The target was a lipoprotein from Saccharopolyspora: MANFDPCTALSAEQLQAQGVEAPGAPVDQGVGEVGCDFDSEDLVLTLLKADGRDLSYWEGRRNNFDKFENNQVASRRGISGVAAGGMGQGVCRQIVEAGGGSVIAQVTYSSDQIQGNDPCAKALEIAQQIEPKLPK

The starting minibinder was: MKFLEIKTFRKPLPNGRLRITFYIYFINEDGERRRFSMPFLLKDNTAETIEYAENFALNHLRSIQ

Co-folded model of the target and the binder:
């Protein structure tokens, strides 16, 4: 995944269509995930790459999630997940298999924007837009 | 993992809202000092709202480790 940059994966037009602002701010989460935060008044989008954390890594942590649903993003295997204690709190991550690891679209809605917004559906939609940029 | 400390970066927003990032410092299973971060957009800056988000971030870190 050396050629994949979470900060430039989406154009400014794509970010605006998803309701967040360009440019993003780089993040290093220190837990094997690096990426970019994109803000708005309503949500934070965090795009991450996790080299070496393939779907077996996440499957081994299934019991740490209140929601753990296998799905697909185009032809790639994926997981829609909500960490334990997080259901209904406006946070969800869509995990996508890529380049021997994974890429993650994480949506965090503002605490006053939870009603009427599905963070898992939003994360999936964003992951579908980044998929063409992901390594095989 | 062994918890060390939490630091924050805070950006006040209009209408009393708060953009906050929690930085959680810990020692992983390999004995390495690491930092995890998680952002939130909060409806207010009260201690109760911030404490809830802090606990959420801690639980999230535990879930992905």

The site spanned target strands carrying Asp39, Val44, Val91 and Ser110, a helical patch around Trp58, and loops bearing Val31, Glu41, Gln89 and Asp112. The binder met it mainly with its second and third strands and its helix. Every structure and effect here was computed, by comparing predicted interfaces, and none was measured. Each design was built on the parent, the best design up to that point. Edited residues always belong to the binder.

## Design 1: position 62

We began with p.Arg62Gln, at a helix residue that only grazed target Asn64. Against the target, the variant was predicted to perform on par with the parent, which was kept. Glutamine grazed Asn64 too, so this peripheral charge seemed dispensable.

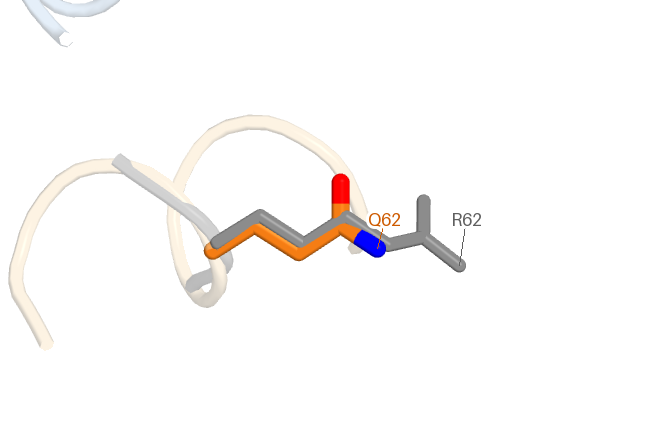
The p.Arg62Gln edit, with the old side chain gray and the new one orange; target residues, blue in these close-ups, lie too far away to be drawn. The close-ups each come from a single predicted structure, whose polar contacts are dashed; the text counts only contacts that most of the models share.

## Design 2: position 17

The edit p.Arg17Lys changed a second-strand residue that hydrogen-bonded to the backbone of target Glu41. Predicted affinity came out even, and the parent stayed. Lysine kept that bond and added a salt bridge to target Asp112, suggesting that either positive side chain could serve.

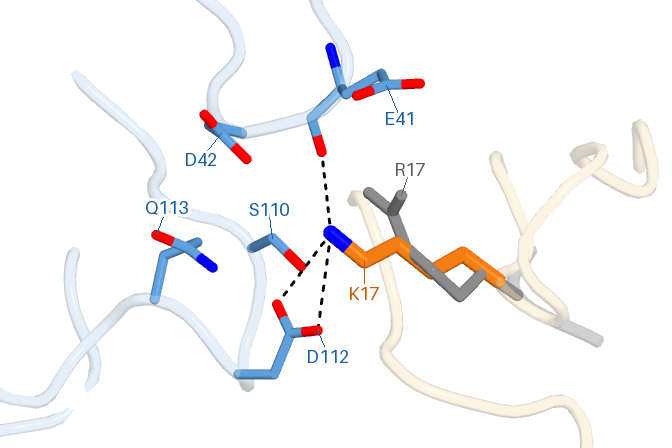
The p.Arg17Lys edit near target Glu41, Asp42 and Asp112.

## Design 3: positions 39, 59 and 62

Next came p.Pro39Asn/p.Asn59Val/p.Arg62Ser. Pro39, in the third strand, rested on target Val44, while the helix residues Asn59 and Arg62 brushed target Ala84 and Asn64. The edits yielded a looser predicted binder and were dropped. No reliable binding arrangement emerged, so contacts could not explain the decline.

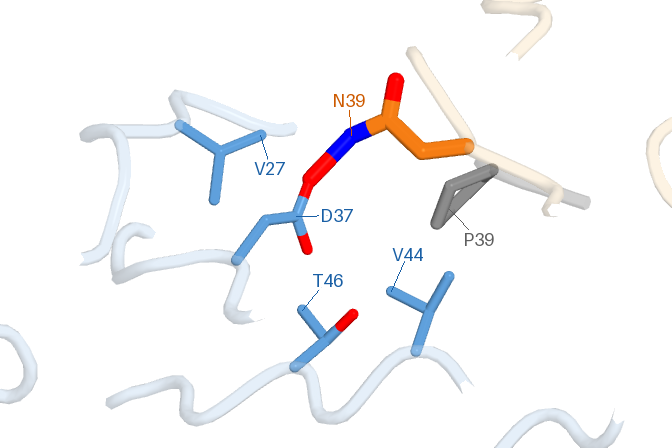
The p.Pro39Asn edit near target Asp37, Val44 and Thr46.

## Design 4: positions 19 and 43

In p.Arg19Trp/p.Lys43Glu, second-strand Arg19 had formed a salt bridge with target Asp39, and loop residue Lys43 had touched target Ser111 and Asp112. With these edits, binding was expected to weaken sharply, and the model could not place the binder with confidence. Removing one positive charge and reversing another probably suited this acidic surface poorly.

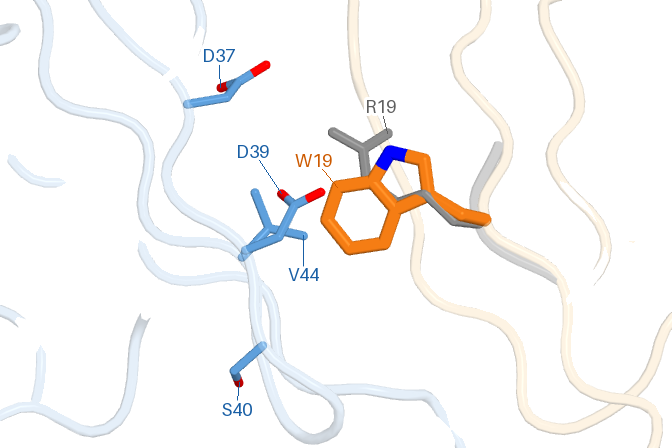
The p.Arg19Trp edit, overlaid on the parent's pose, near target Asp37 and Asp39.

## Design 5: positions 17 and 43

The pair p.Arg17Glu/p.Lys43Asp replaced the residues contacting target Glu41, Ser111 and Asp112. Predicted engagement of the target waned, and the binder's position became uncertain. Repulsion between the new carboxylates and the target's was a plausible cause, though the two edits were not separated.

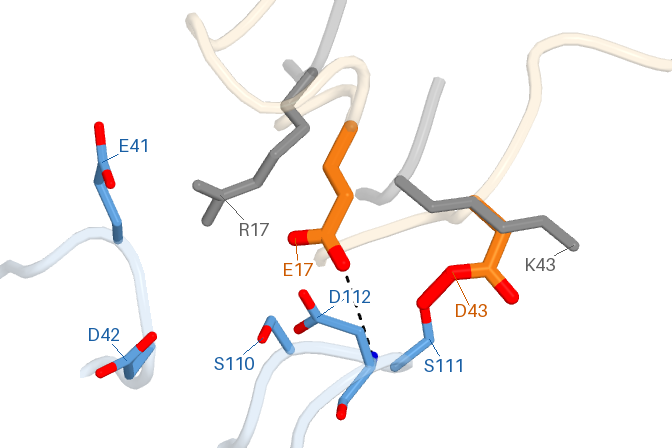
The p.Arg17Glu/p.Lys43Asp edits near target Glu41, Asp42 and Asp112.

## Design 6: position 15

The edit p.Asn15Arg altered a loop residue with no lasting target contact. Given this change, the model expected improved binding, and the variant became the parent. Arg15 formed a salt bridge with target Glu41, as did binder Arg17. The long, positive side chain had apparently put an idle position within reach of the acidic loop.

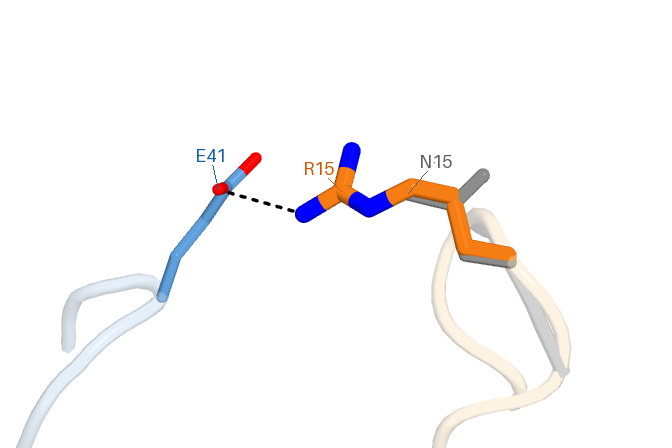
The p.Asn15Arg edit beside target Glu41.

## Design 7: positions 41, 56 and 59

We turned to p.Leu41Ile/p.Phe56Leu/p.Asn59Lys. Third-strand Leu41 lay against target Leu43, Val44 and Ser110 and paired its backbone with Ser111. On the helix, Phe56 covered target Gly86, Gln89 and Val91, and Asn59 skimmed Ala84. The variant was predicted to perform far better than the parent, and replaced it.

Ile41 retained target Val44 and made a backbone hydrogen bond to Ser110, Leu56 rested on Gln89, and Lys59 reached Gly85, bonding to its backbone. Binder Arg17 traded its salt bridge with target Glu41 for one with Asp112 and bonded to Ser110. Isoleucine's preference for strands and lysine's reach may have helped, but no single edit could be credited.

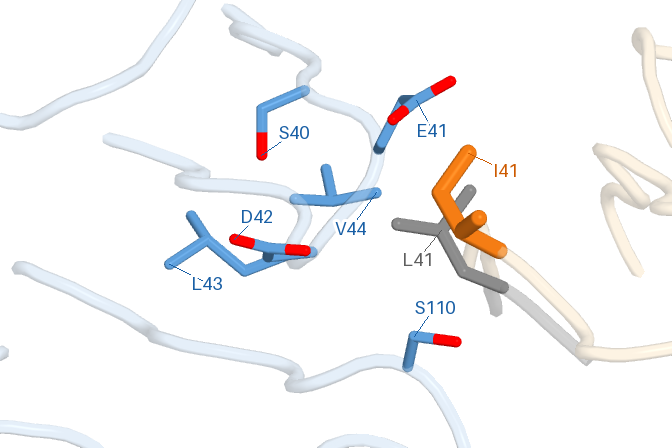
The p.Leu41Ile edit near target Leu43, Val44 and Ser110.

## Design 8: positions 35, 38 and 41

The edits p.Arg35Glu/p.Met38Leu/p.Ile41Asn all fell in the third strand, where Arg35 bonded to the backbone of target Asp28, Met38 touched Val91, and Ile41 met Val44 and Ser110. Predicted affinity came out far behind the parent's, with no dependable pose. A polar asparagine against target Val44 was one suspect, and an acid near Asp28 another.

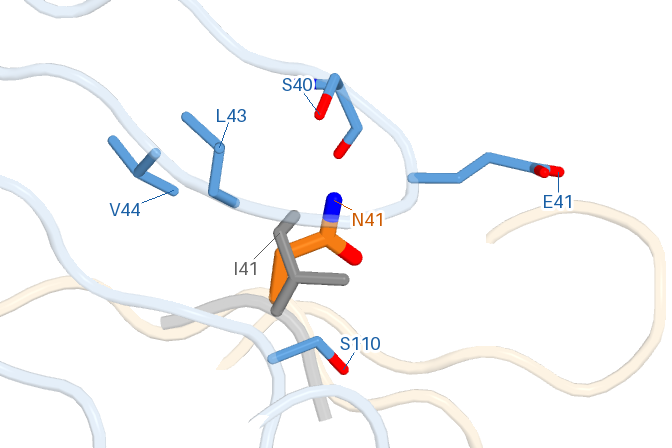
The p.Ile41Asn edit, overlaid on the parent's pose, near target Val44 and Ser110.

## Design 9: position 37

The edit p.Ser37Pro changed a third-strand residue that bonded to the backbone of target Asp28 and paired its own backbone with Gln29. It yielded a much looser predicted binder, which sat differently on the target, with Pro37 making no stable contact. Proline lacks both serine's hydroxyl and a backbone NH, so it probably broke this pairing.

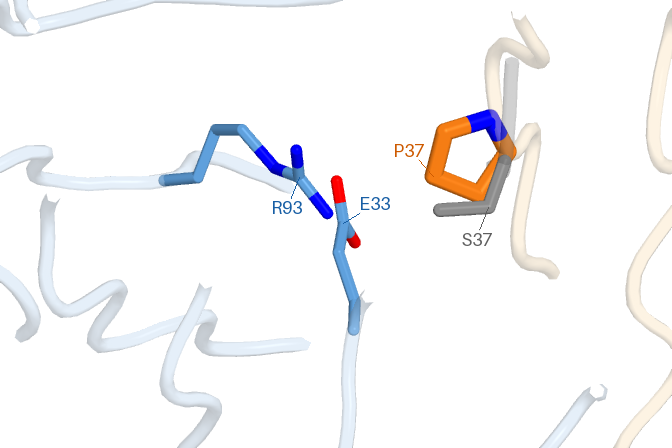
The p.Ser37Pro edit, with the parent overlaid on the new pose, near target Glu33 and Arg93.

## Design 10: positions 39, 52 and 64

In p.Pro39Ser/p.Tyr52Phe/p.Ile64Glu, Pro39 had only skimmed the target's strands and helical Tyr52 had leaned on target Gln89. Ile64, at the helix's end, had nestled against target Val31 and Arg93. Binding was expected to weaken greatly. Ser39 and Phe52 made much the same contacts as before. Glu64 formed salt bridges with target Arg53 and Arg93 but approached Glu33, whose like charge may have outweighed them.

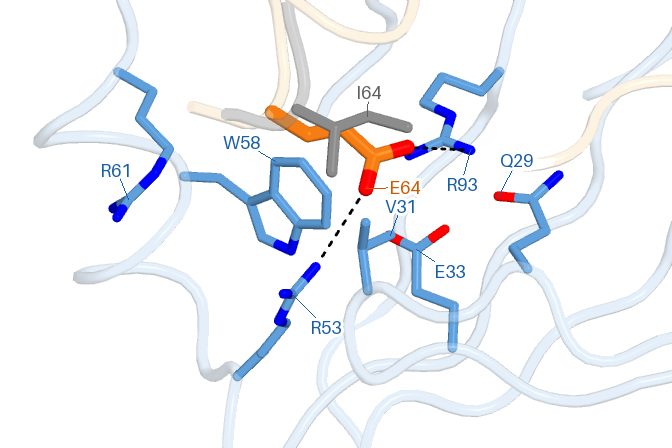
The p.Ile64Glu edit among target Val31, Glu33, Arg53 and Arg93.

## Design 11: positions 60 and 63

The pair p.His60Trp/p.Ser63Asn lay on the helix. His60 hydrogen-bonded to target Arg93 and Gln106, and Ser63 touched Asn64, Phe65 and Ala83. Predicted engagement waned steeply. Trp60 spread over target Val82, Ala83, Val91 and Arg93 but made neither hydrogen bond, while Asn63 lost Phe65. Bulk seemed a poor substitute for polar pairing, although either edit might have contributed.

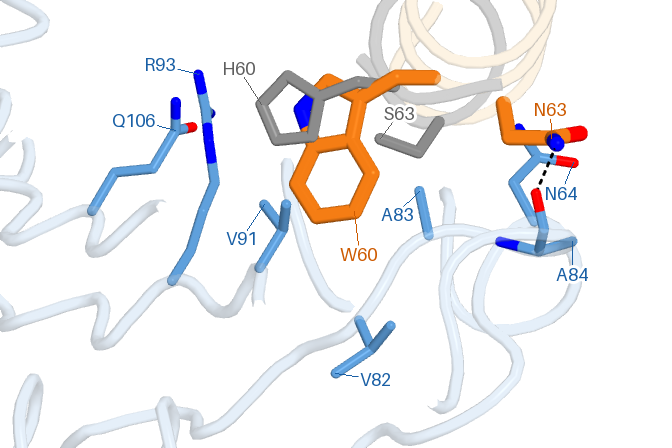
The p.His60Trp/p.Ser63Asn edits near target Asn64, Ala83, Arg93 and Gln106.

## Design 12: positions 43, 59 and 64

With p.Lys43Arg/p.Lys59His/p.Ile64Glu, we replaced residues touching, respectively, target Asp112, Gly85, and Val31 with Arg93. The model expected greatly diminished binding. Arg43 bonded through its backbone to target Ser111, His59 shifted to Ala84, and Glu64 again found Arg53 and Arg93 while crowding Glu33. The recurrence strengthened the suspicion against an acid here, without isolating it.

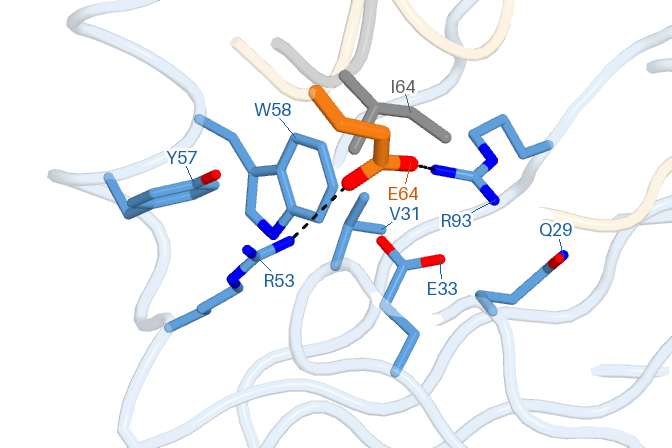
The p.Ile64Glu edit near target Glu33, Arg53, Trp58 and Arg93.

## Design 13: positions 15 and 36

In p.Arg15Phe/p.Phe36Met, Arg15 had paired with target Glu41, and third-strand Phe36 had lain across target Gln29 and Val31. The variant was predicted to perform far worse than the parent, and no convincing complex emerged. Losing the salt bridge probably mattered, as might swapping a flat ring for a flexible chain.

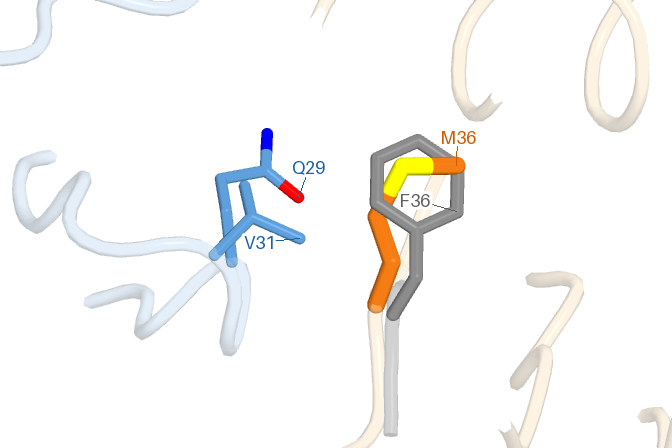
The p.Phe36Met edit beside target Gln29 and Val31.

## Design 14: positions 61 and 65

The edits p.Leu61Asn/p.Gln65Met changed helical Leu61, which grazed target Val31, and terminal Gln65, which touched Val31 and bonded through its backbone to Arg61. Predicted affinity fell far behind. Met65 made backbone bonds to target Tyr57 and Arg61, but neither new residue held Val31, and binder Phe36 lost it too. The nonpolar cluster around that valine had perhaps loosened.

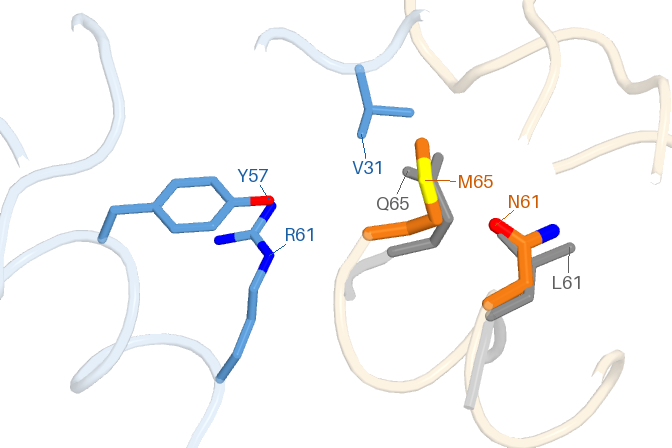
The p.Leu61Asn/p.Gln65Met edits near target Val31, Tyr57 and Arg61.

## Design 15: positions 40 and 42

Back in the third strand came p.Phe40Gln/p.Leu42Met. Phe40 pressed on target Thr108, and Leu42 lightly touched Ser110. These edits yielded a far looser predicted binder. Met42 reached target Ser111, but Gln40 scarcely met Thr108, and binder Ser37 lost its backbone pairing with target Gln29. The ring may have helped seat the whole strand.

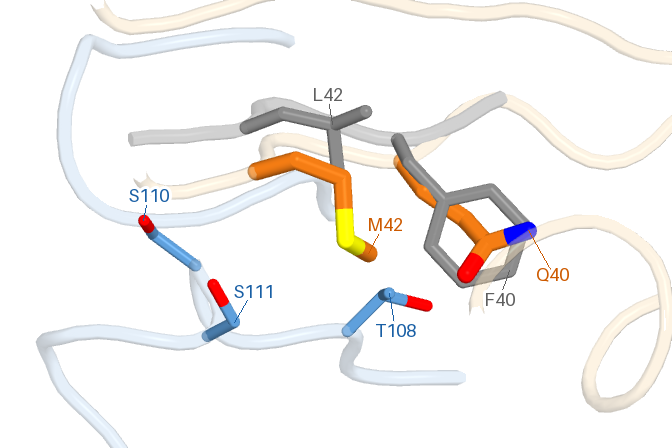
The p.Phe40Gln/p.Leu42Met edits near target Thr108, Ser110 and Ser111.

## Design 16: positions 17, 35 and 40

In p.Arg17His/p.Arg35Asn/p.Phe40Leu, Arg17 had linked target Glu41, Ser110 and Asp112, Arg35 had bonded to Asp28, and Phe40 had covered Thr108. Binding was expected to weaken severely, and the pose was unresolved. Histidine, shorter and mostly neutral, probably could not replace Arg17's network, but the other edits also removed contacting side chains.

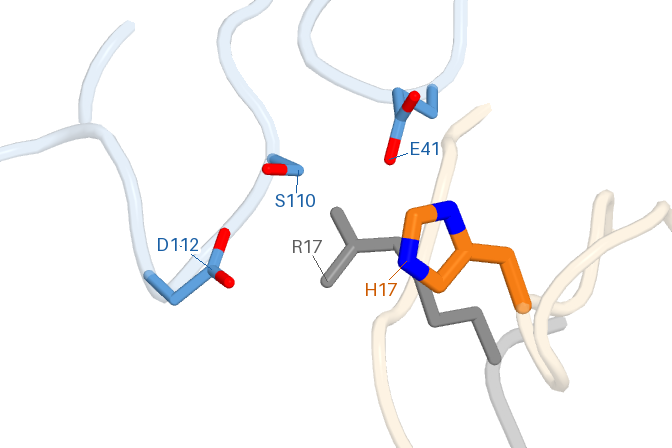
The p.Arg17His edit near target Glu41, Ser110 and Asp112.

## Design 17: positions 59 and 64

The pair p.Lys59Ile/p.Ile64Leu lay on the helix. Lys59 touched and bonded to target Gly85, while Ile64 met Val31 and Arg93, with backbone bonds to Tyr57 and Arg61. Predicted engagement intensified, making this the new parent. Ile59 still rested on target Gly85, without the hydrogen bond, and Leu64 settled against Val31 and Trp58. Nonpolar fit and leucine's preference for helices may explain the gain, which belonged to the pair.

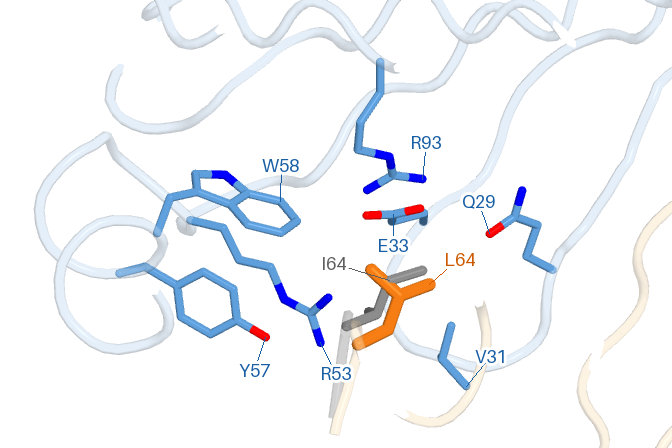
The p.Ile64Leu edit near target Val31, Trp58 and Arg93.

## Design 18: positions 17, 47 and 52

Next was p.Arg17Lys/p.Ala47Arg/p.Tyr52His. Arg17 held target Glu41, Ser110 and Asp112, helical Ala47 had no regular partner, and Tyr52 leaned on and bonded to target Gln89. The model expected essentially unaltered binding, so the parent stayed. Lys17 kept the Glu41 bond and paired with target Asp42, Arg47 found no partner, and His52 still bonded to Gln89. Similar chemistry apparently sufficed.

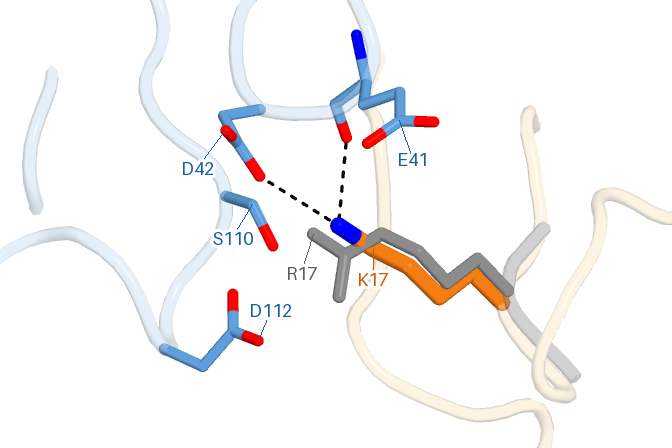
The p.Arg17Lys edit near target Glu41, Asp42 and Asp112.

## Design 19: positions 42, 52 and 56

In p.Leu42Phe/p.Tyr52Pro/p.Leu56Thr, Leu42 had brushed target Ser110, Tyr52 had held Gln89, and Leu56 had covered Gln89 and Val91. The variant was predicted to perform worse than the parent. Phe42 only grazed target Ser111, Pro52 lost contact, and Thr56 bonded to Gln89 but left Val91. Proline may also have disturbed the helix.

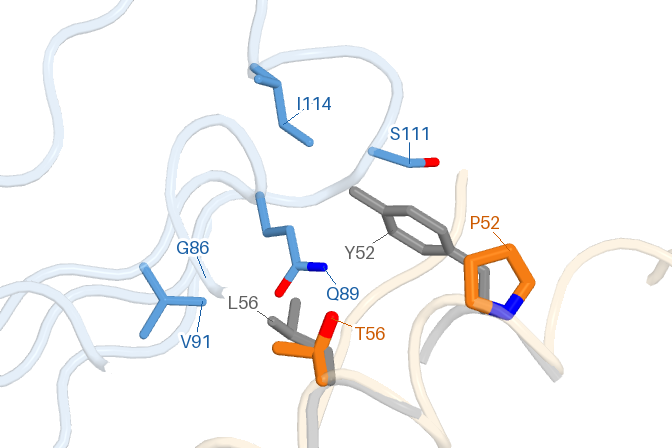
The p.Tyr52Pro/p.Leu56Thr edits near target Gln89 and Val91.

## The resulting binder

Design 17 was the best overall, with a confidently modelled interface and far better predicted binding than the start. It carried p.Asn15Arg/p.Leu41Ile/p.Phe56Leu/p.Lys59Ile/p.Ile64Leu relative to the earlier designs in its line, with position 59 having passed from asparagine through lysine to isoleucine.

Its sequence was: MKFLEIKTFRKPLPRGRLRITFYIYFINEDGERRRFSMPFILKDNTAETIEYAENLALIHLRSLQ

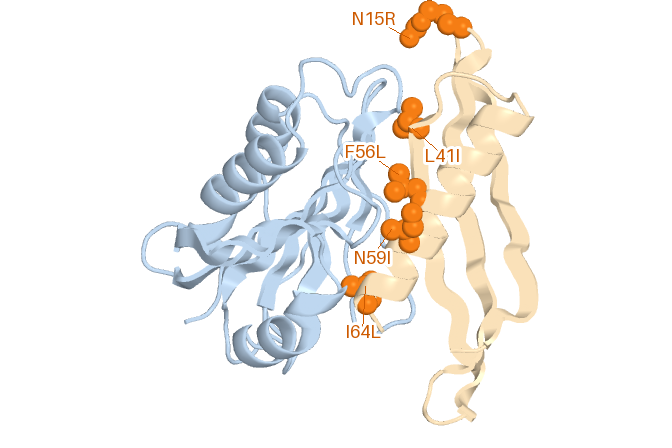
The final complex, with the target pale blue, the binder pale orange, and side chains that differ from the start as orange spheres.

So what did this target want? The predictions favored positive side chains at binder positions 15, 17, 19 and 43, facing target Asp37, Asp39, Glu41 and Asp112, with lysine an acceptable substitute at 17. They favored a third strand with Ser37 paired to target Gln29, Phe36 on Val31, Phe40 on Thr108 and Ile41 on Val44. Along the helix, they favored hydrogen-bonding rings at 52 and 60, for target Gln89 and for Arg93 and Gln106, and aliphatic side chains at 56, 59 and 64, for Val91, Gly85, and Val31 with Trp58.

They disfavored proline at binder position 37, acids at 17, 43 or 64, and polar replacements at 40 or 41. Most of these preferences came from combined edits, and only the gain from Arg15 and the cost of Pro37 were shown by single edits.